# Editing a minibinder against a DUF2203 domain-containing protein

The target, a DUF2203 domain-containing protein from an Acidobacteriota bacterium: MDAEPSEPKLFTVQEAQEVVEKIRPMVDRMLRAFSQIREEIESATHEKSLQPGDSEVAQRLESRGVAPRLLKEINGTIQAIQSYGCVVNGPEVGLIDFPCLLGNEIVFLCWKFGEPKIGHWHRIPDGFAGRRALLERDDGAQSVTIVH

The starting minibinder, 93 residues long: MIYVKIRKSYTDDVYQRVRSYYDEKSGLFLEIINLFDPKKLYNLVLVFIASSKEKLKEKLKEAIKELEEESEKNPDLKEILKVFKEEVKKELE

Computed backbone of the complex, before any changes:
């Protein structure tokens, strides 16, 4: 069995972008699993004319094994994505963060499923809502800039 | 409906984010908890689905027990677990 986790990984923008291309289908699958849980709940409620919150809905999902199976798939997918060294911040909405060193500060390069490439960053406590666009350098390359 | 809670740990600045959803059709709770340790760059994600608040509380207690066992094998979990236990204690009150 495996030893302790390896050293933390810090990404350049290019390294993070390469991982985005690898994980994009995994994030898609994870989002579909969340959607399927909702679809199975809706189907079970409608089939028996059950009221929302009825304990029979939860019991039906548990007895059929659908919700536990989908949760296991979601958890396994989260582990697989994070094995690249990135952070699954919002698995239900496809928010993935990549630790990045900017000066002496660790920040997150930020990607949301559906965006064609990594284009934003944020300080760890600021989260997605506080993300800022990557600044393009004079030579066309992208960089992370801390601005106060 | 989305409810997001963010808390900081004063011991190691572990960042906890709790995102809770109600599915009005089913009455189900979906709760997603991130615990991130920036010193170790370690992120724990917990996903809970429960048919009632009472069952959610039971699942939170079970998760603590499982994480306590895992932390004996993975010391990176110890600081995260402290923050998670404090959050669960508040939720159970």
């Amino acid at each position: 069995m495996d030893a302790e986790p390896s050293e933390p990984k810090l990404f350049t923008v290019q390294e993070a972008q390469e991982v985005v291309e690898k994980i994009r289908p995994m994030v898609d699958r994870m989002l579909r699993a969340f959607s399927q849980i909702r679809e199975e709940i809706e189907s079970a409620t409608h089939e028996k004319s059950l009221q929302p919150g009825d304990s029979e809905v939860a019991q039906r999902l548990e007895s059929r094994g659908v919700a536990p199976r989908l949760l296991k798939e979601i958890n396994g997918t989260i582990q697989a994505i994070q094995s690249y060294g990135c952070v699954v911040n919002g698995p239900e909405v496809g928010l993935i963060d990549f630790p990045c060193l900017l000066g002496n500060e660790i920040v997150f390069l930020c990607w949301k499923f559906g965006e064609p490439k990594i284009g934003h960053w944020h300080r760890i406590p600021d989260g997605f809502a506080g993300r800022r666009a990557l600044l393009e350098r004079d030579d066309g390359a992208q960089s992370v800039t801390i601005v106060h | 409906m989305i409810y997001v809670k963010i808390r900081k740990s004063y011991t190691d600045d572990v960042y906890q984010r709790v995102r809770s959803y109600y599915d009005e059709k089913s009455g189900l709770f979906l709760e997603i908890i991130n615990l991130f340790d920036p010193k170790k760059l370690y992120n724990l994600v917990l996903v809970f689905i429960a048919s009632s608040k009472e069952k959610l509380k039971e699942k939170l207690k079970e998760a603590i027990k499982e994480l306590e066992e895992e932390s004996e094998k993975n010391p990176d979990l110890k600081e995260i677990l402290k923050v998670f236990k404090e959050e669960v204690k508040k939720e159970l009150e």

The binder lays a beta sheet across a largely hydrophobic site. The target offers F34, I41, L71 and I78 from its helices, V87 and F108 from its strands, and a patch at I124 and P125, with polar Q82, N89 and E92 among them. All structures and binding outcomes here are computed, not measured.

Round 1. Let's talk about L30->A/N34->L/K40->E/I49->V. It is predicted to hurt binding badly, so the starting design remains the current lead. The edits shorten side chains resting on target F34, I37 and L71, and remove the amide that hydrogen-bonds to the backbone of target V88. No reliable bound structure emerges, and no single edit can take the blame.

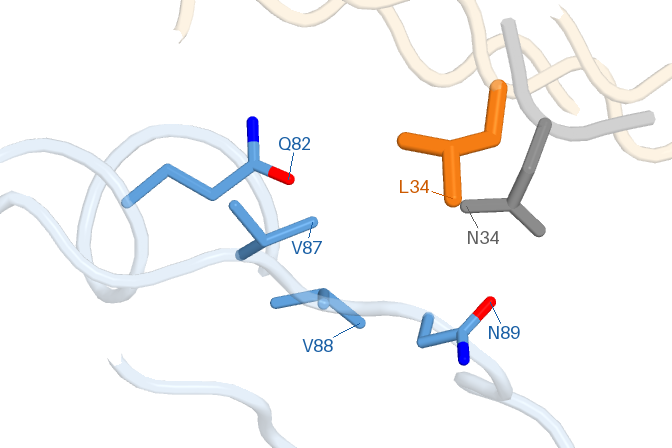
N34->L near target Q82, V87, V88 and N89, with the old side chain gray, the new one orange and target residues blue. Each close-up shows one of several predicted models, with close polar atoms joined by dashes; a bond that most other predictions lack is treated as absent in the text.

Round 2. Here it is Y15->W under evaluation, and the result is a looser predicted binder than the current lead. Tyrosine lies against target I124 and P125, while tryptophan keeps only I124. The larger ring probably fits this patch less well.

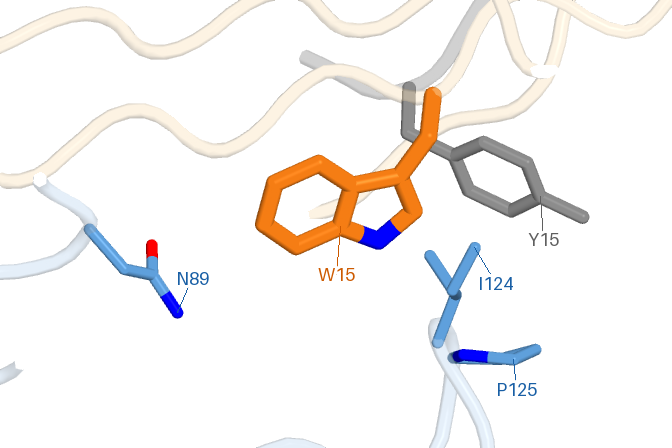
Y15->W beside target N89, I124 and P125.

Round 3. R19->N/G27->Y/L28->V/V47->M is evaluated for its effect on binding, and the computed call is neutral. Methionine reaches beyond target F34 to L71, I74, N75 and I78, and the new tyrosine meets target P52. However, the salt bridge from position 19 to target E92 becomes a hydrogen bond, and binder L30 leaves target F34. Gains and losses may cancel, and the edits are not kept.

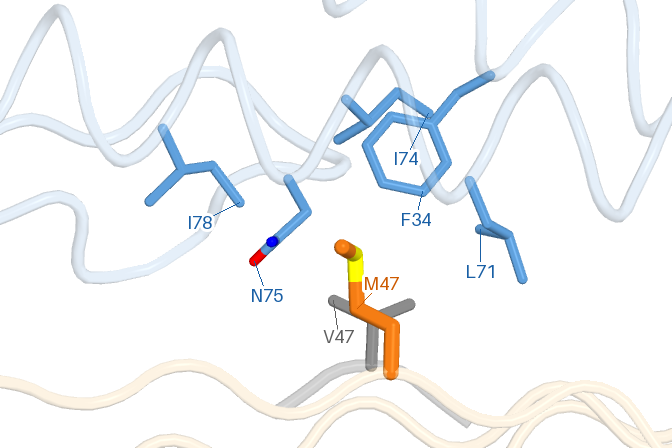
V47->M among target F34, L71, I74, N75 and I78.

Round 4. The F36->A variant's predicted binding falls far short of the current lead's. Phenylalanine sits against target V87, F108 and I124, and with alanine the binder cannot be placed with confidence. This lone edit suggests that the ring is an anchor, covering a hydrophobic patch that a methyl group cannot span.

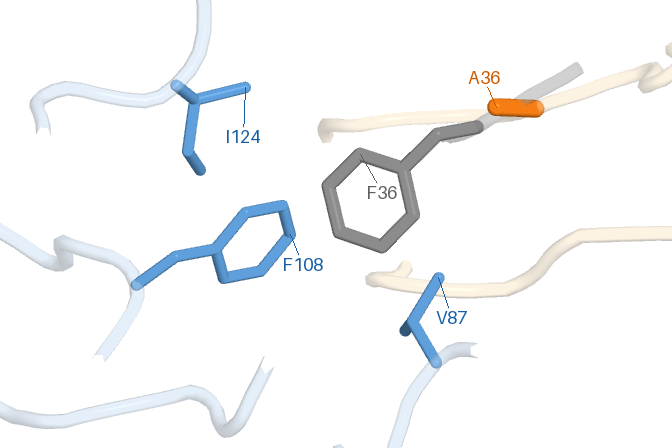
F36->A facing target V87, F108 and I124.

Round 5. With D23->Q/I32->F/N34->E/P75->D, the modelled association seems to deteriorate sharply. In the current lead, I32 touches target P91 and E92, and N34 bonds to the target backbone. Extra bulk and a negative charge may suit that stretch poorly, but there is no trustworthy complex to check this against.

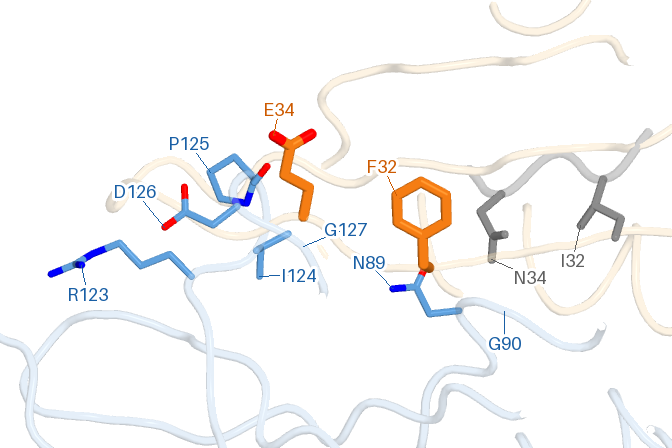
I32->F/N34->E laid onto the earlier design's pose, near target N89, G90 and R123 through G127.

Round 6. Let's talk about D23->H. It is predicted to help binding, and the variant becomes the current lead. Aspartate only grazes target I41, whereas histidine settles against it, plausibly because a mostly neutral ring is a better neighbor for a hydrocarbon than a carboxylate is. Elsewhere, binder L28 gains target L61, and binder K59 forms a salt bridge with target E62.

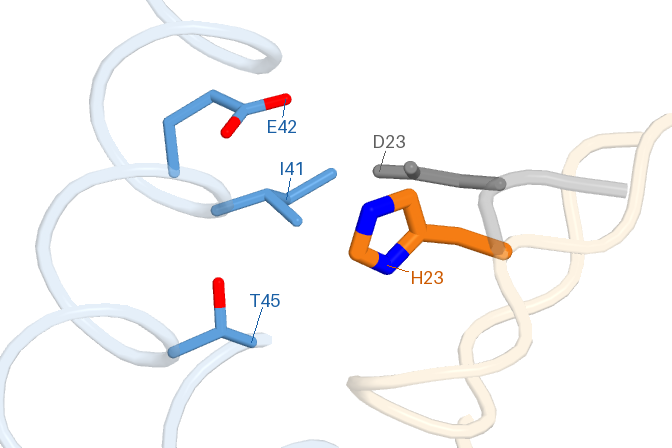
D23->H beside target I41, E42 and T45.

Round 7. Now it is F36->Y/V45->A/V47->S/K59->R being evaluated, and the result is expected to bind far more loosely than the current lead. No dependable binding arrangement is found. The two valines had covered target I78, V88 and L71, so lost hydrophobic bulk is a plausible cause, though these edits are not tested separately.

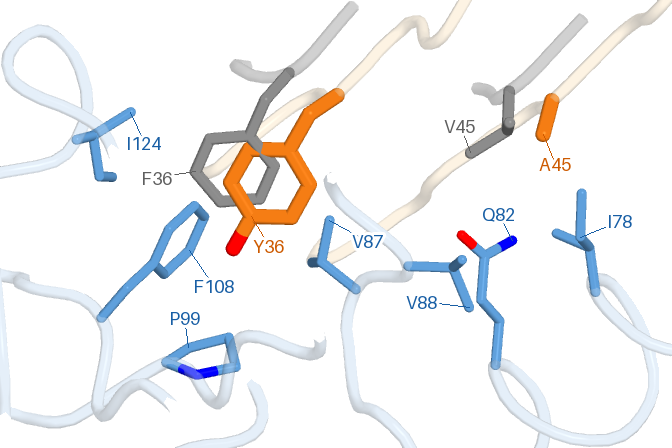
F36->Y/V45->A near target I78, V87, V88, F108 and I124.

Round 8. N34->V/F36->Y/N43->P/I49->L is assessed for its effect on binding, and the prediction is favorable, so all four edits join the current lead. Valine and proline give up hydrogen bonds to the target's V88 backbone and Q82, but lie against its N89, Q82 and V87. Tyrosine holds target V87, F108 and I124, and leucine keeps target L71. Nonpolar side chains may be cheaper to bury here than the two amides, although the credit belongs to the set.

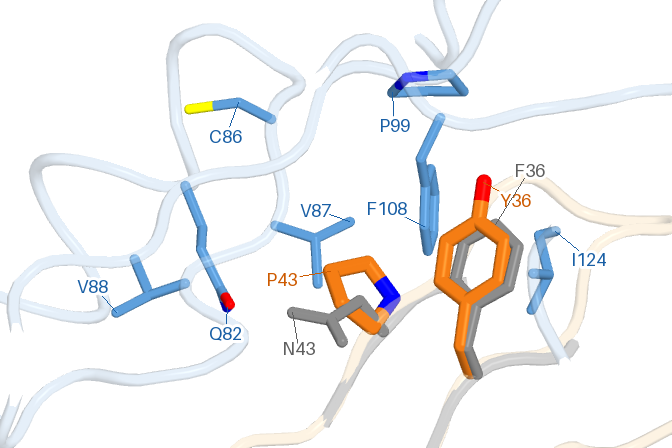
F36->Y/N43->P near target Q82, V87, F108 and I124.

Round 9. In predicted binding, the Y15->N/R19->L/L41->I/F48->M variant greatly underperforms the current lead. Leucine cannot replace arginine's salt bridge to target E92, and binder Y21 loses that partner too. Asparagine largely lets go of target I124 and P125, while isoleucine loses target K9, L10 and I106. A new bridge from binder R17 to target E92 apparently cannot offset so many losses.

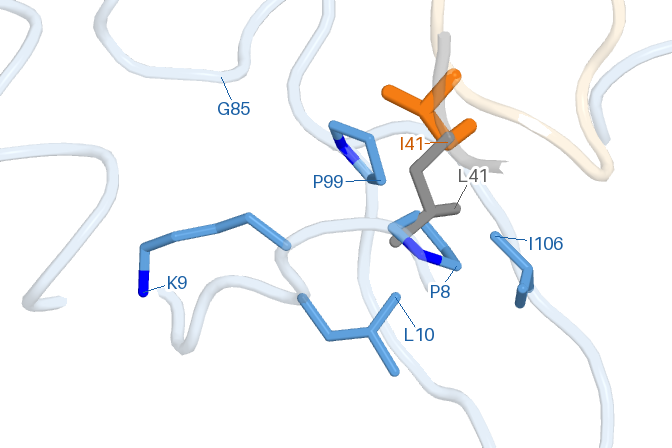
L41->I among target P8, K9, L10, P99 and I106.

Round 10. With P38->V/V47->I, the computed association seems to improve, and both edits pass into the current lead. In a binder loop, valine rests on target I106 and I124, which proline only brushed. Isoleucine trades firmer contacts, including a backbone hydrogen bond to target N75, for light touches around target F34, L71 and I78. Better hydrophobic coverage may explain the gain, but either edit could be responsible.

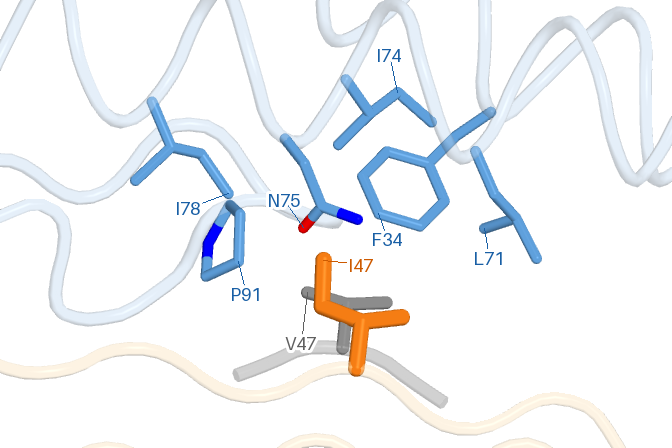
V47->I among target F34, L71, I74, N75, I78 and P91.

Round 11. Let's talk about Y36->W. It is predicted to hurt binding. Tryptophan keeps target V87 and F108 and adds P99 and I124, yet binder V38 loses target I106 and binder L41 loses target K9. The bigger ring seems to win its contacts at its neighbors' expense.

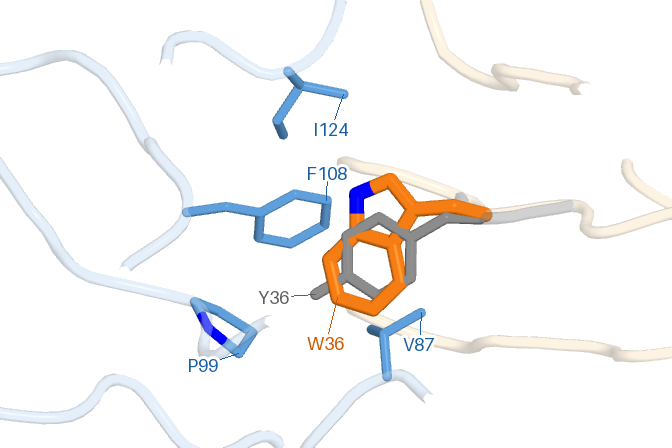
Y36->W facing target V87, P99, F108 and I124.

Round 12. This time it is R19->D/L28->I/V34->T/A50->M under evaluation, and the modelled binder is much looser than the current lead. Aspartate puts a negative charge beside target E92, likely turning attraction into repulsion. Isoleucine swaps target L61 for V57, and methionine finds no steady partner. The whole binder shifts, and its S51 leaves target A58 and Q59, so the damage may have several sources.

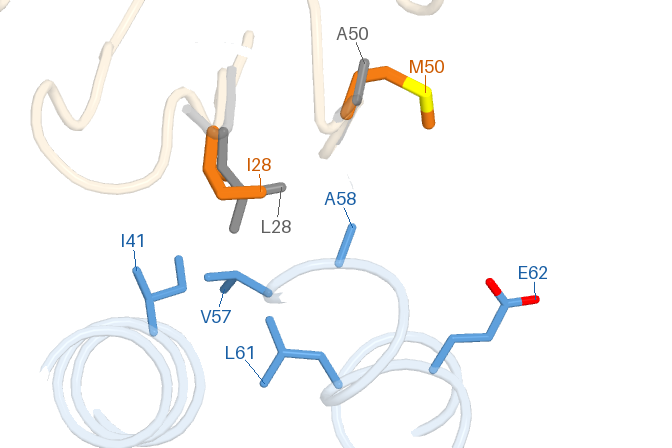
L28->I/A50->M near target I41, V57, A58, L61 and E62.

Round 13. Y36->W/A50->N is evaluated for its effect on binding, and the computed call is strongly unfavorable. Tryptophan alone cost less in round 11, which points to an added penalty from asparagine. It loses alanine's light touch on target E62, while the flanking binder residues L49 and S51 lose target L71 and A58, respectively. A small side chain may let this strand end sit close.

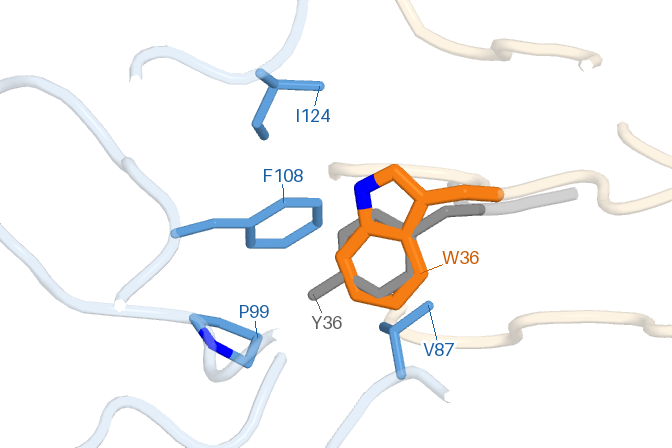
Y36->W beside target V87, P99, F108 and I124.

Round 14. The Y10->L variant's predicted binding parallels that of the current lead, which keeps its tyrosine. Both side chains lean on target P125, suggesting that this contact needs neither the aromatic ring nor its hydroxyl.

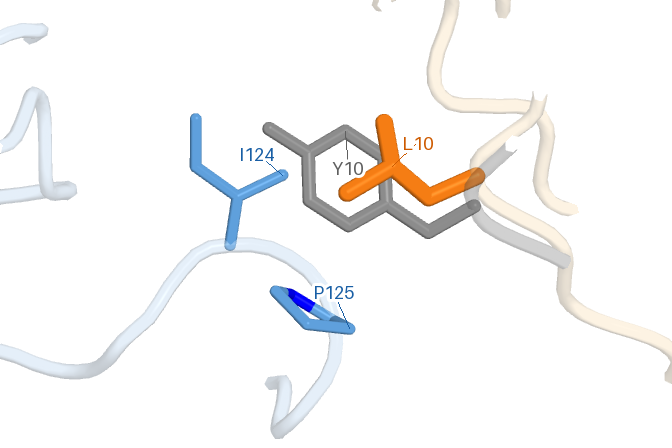
Y10->L beside target I124 and P125.

Round 15. With H23->D/K90->E, the modelled association seems to deteriorate. Restoring aspartate removes the contact with target I41, and binder L28 slips off target L61. Binder position 90 has no lasting target contact either way, so undoing round 6 is the likelier cause.

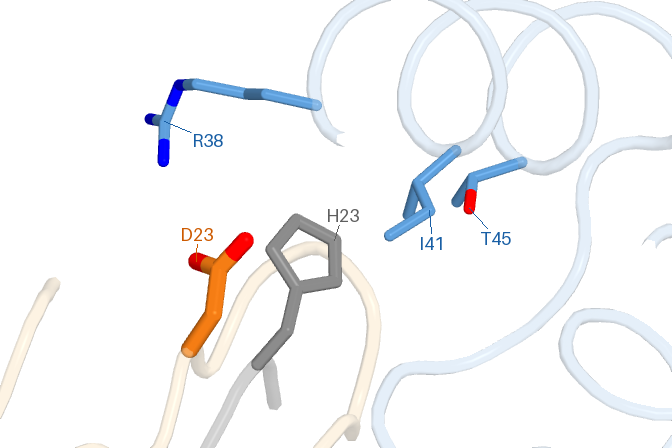
H23->D near target R38, I41 and T45.

Round 16. Let's talk about Y10->L/L28->I/Y36->D/L49->M. It is expected to hurt binding severely. Aspartate hydrogen-bonds to target N89 but leaves V87, placing a charge against the target's hydrophobic F108. Methionine adds target A67, while binder positions 10 and 28 lose target P125 and I41. Round 4 makes the missing ring at position 36 a likely contributor.

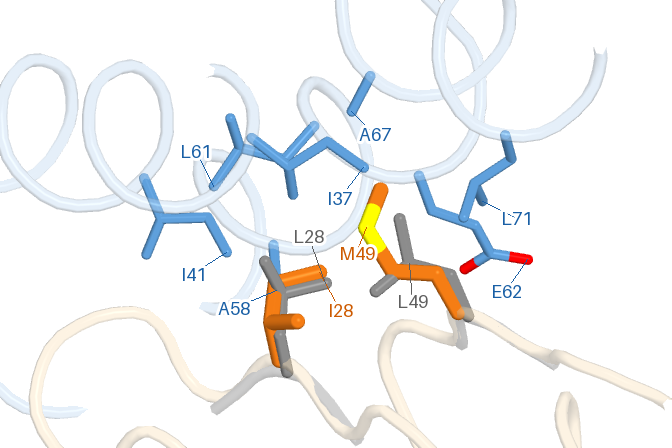
L49->M/L28->I near target I41, A58, L61, A67 and L71.

Round 17. It is Y10->F/A50->K being evaluated, and the result is a far looser predicted binder than the current lead. Lysine might seem a natural partner for nearby target E62, but no convincing complex forms, so contacts cannot explain the result. Since binder position 10 tolerates leucine, the long side chain at position 50 is the stronger suspect.

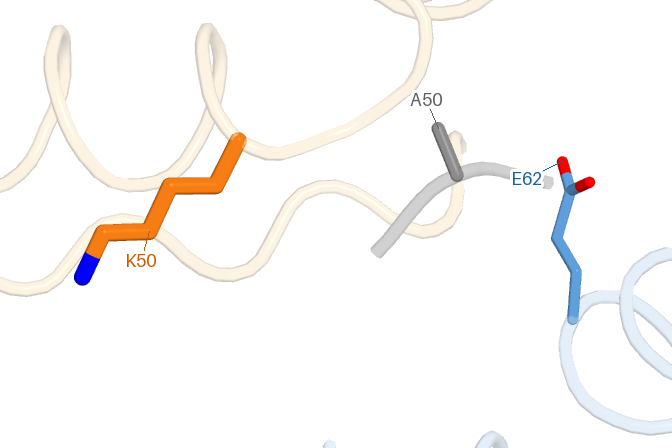
A50->K laid onto the earlier design's pose, beside target E62.

Round 18. The V38->E variant is assessed for binding, and the prediction is neutral, so valine stays. Glutamate still touches target I106 and I124, perhaps using its methylene groups while the loop leaves its charge in water.

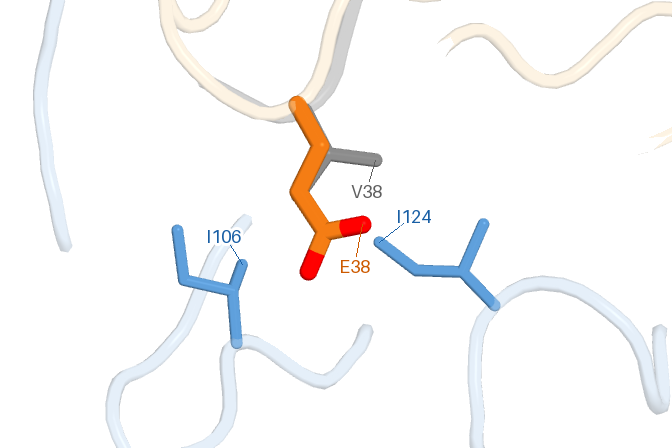
V38->E beside target I106 and I124.

The best design is the lead from round 10, carrying D23->H/N34->V/F36->Y/P38->V/N43->P/V47->I/I49->L. It is predicted to bind far better than the start, with a confidently modelled interface.

Its sequence: MIYVKIRKSYTDDVYQRVRSYYHEKSGLFLEIIVLYDVKKLYPLVLIFLASSKEKLKEKLKEAIKELEEESEKNPDLKEILKVFKEEVKKELE

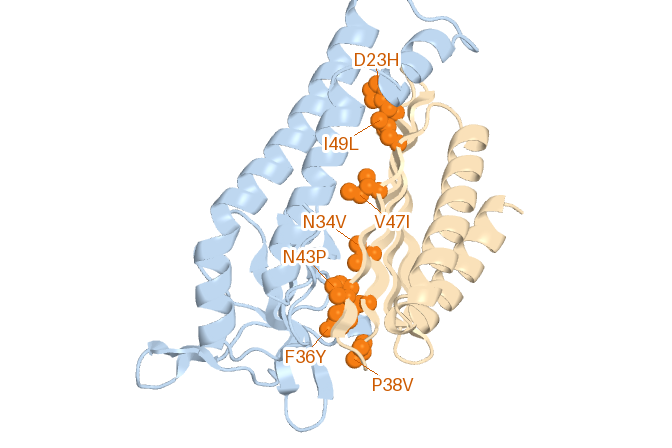
The final complex, with the target pale blue, the binder pale orange and side chains that differ from the start as orange spheres.

So what does this target want? The predictions favor a hydrophobic sheet face with carefully sized side chains. Binder position 36 does best with a single aromatic ring, phenylalanine or tyrosine, over target V87 and F108. Histidine beats aspartate at position 23, beside target I41. The binder's V34, V38, P43, I47 and L49 are favored as parts of groups, while its Y15, L28, I32, L41 and V45 extend the contact surface. Among polar contacts, the best design pairs its R19 and Y21 with target E92, and its S51 and K59 with target E62.

The predictions argue against removing the ring at binder position 36, or using tryptophan there or at 15. Less directly, combined edits warn against shrinking positions 45 and 47, putting an acid or leucine at 19, and growing beyond alanine at 50. Positions 10 and 38 appear more forgiving, accepting leucine and glutamate, respectively, with little change in predicted binding.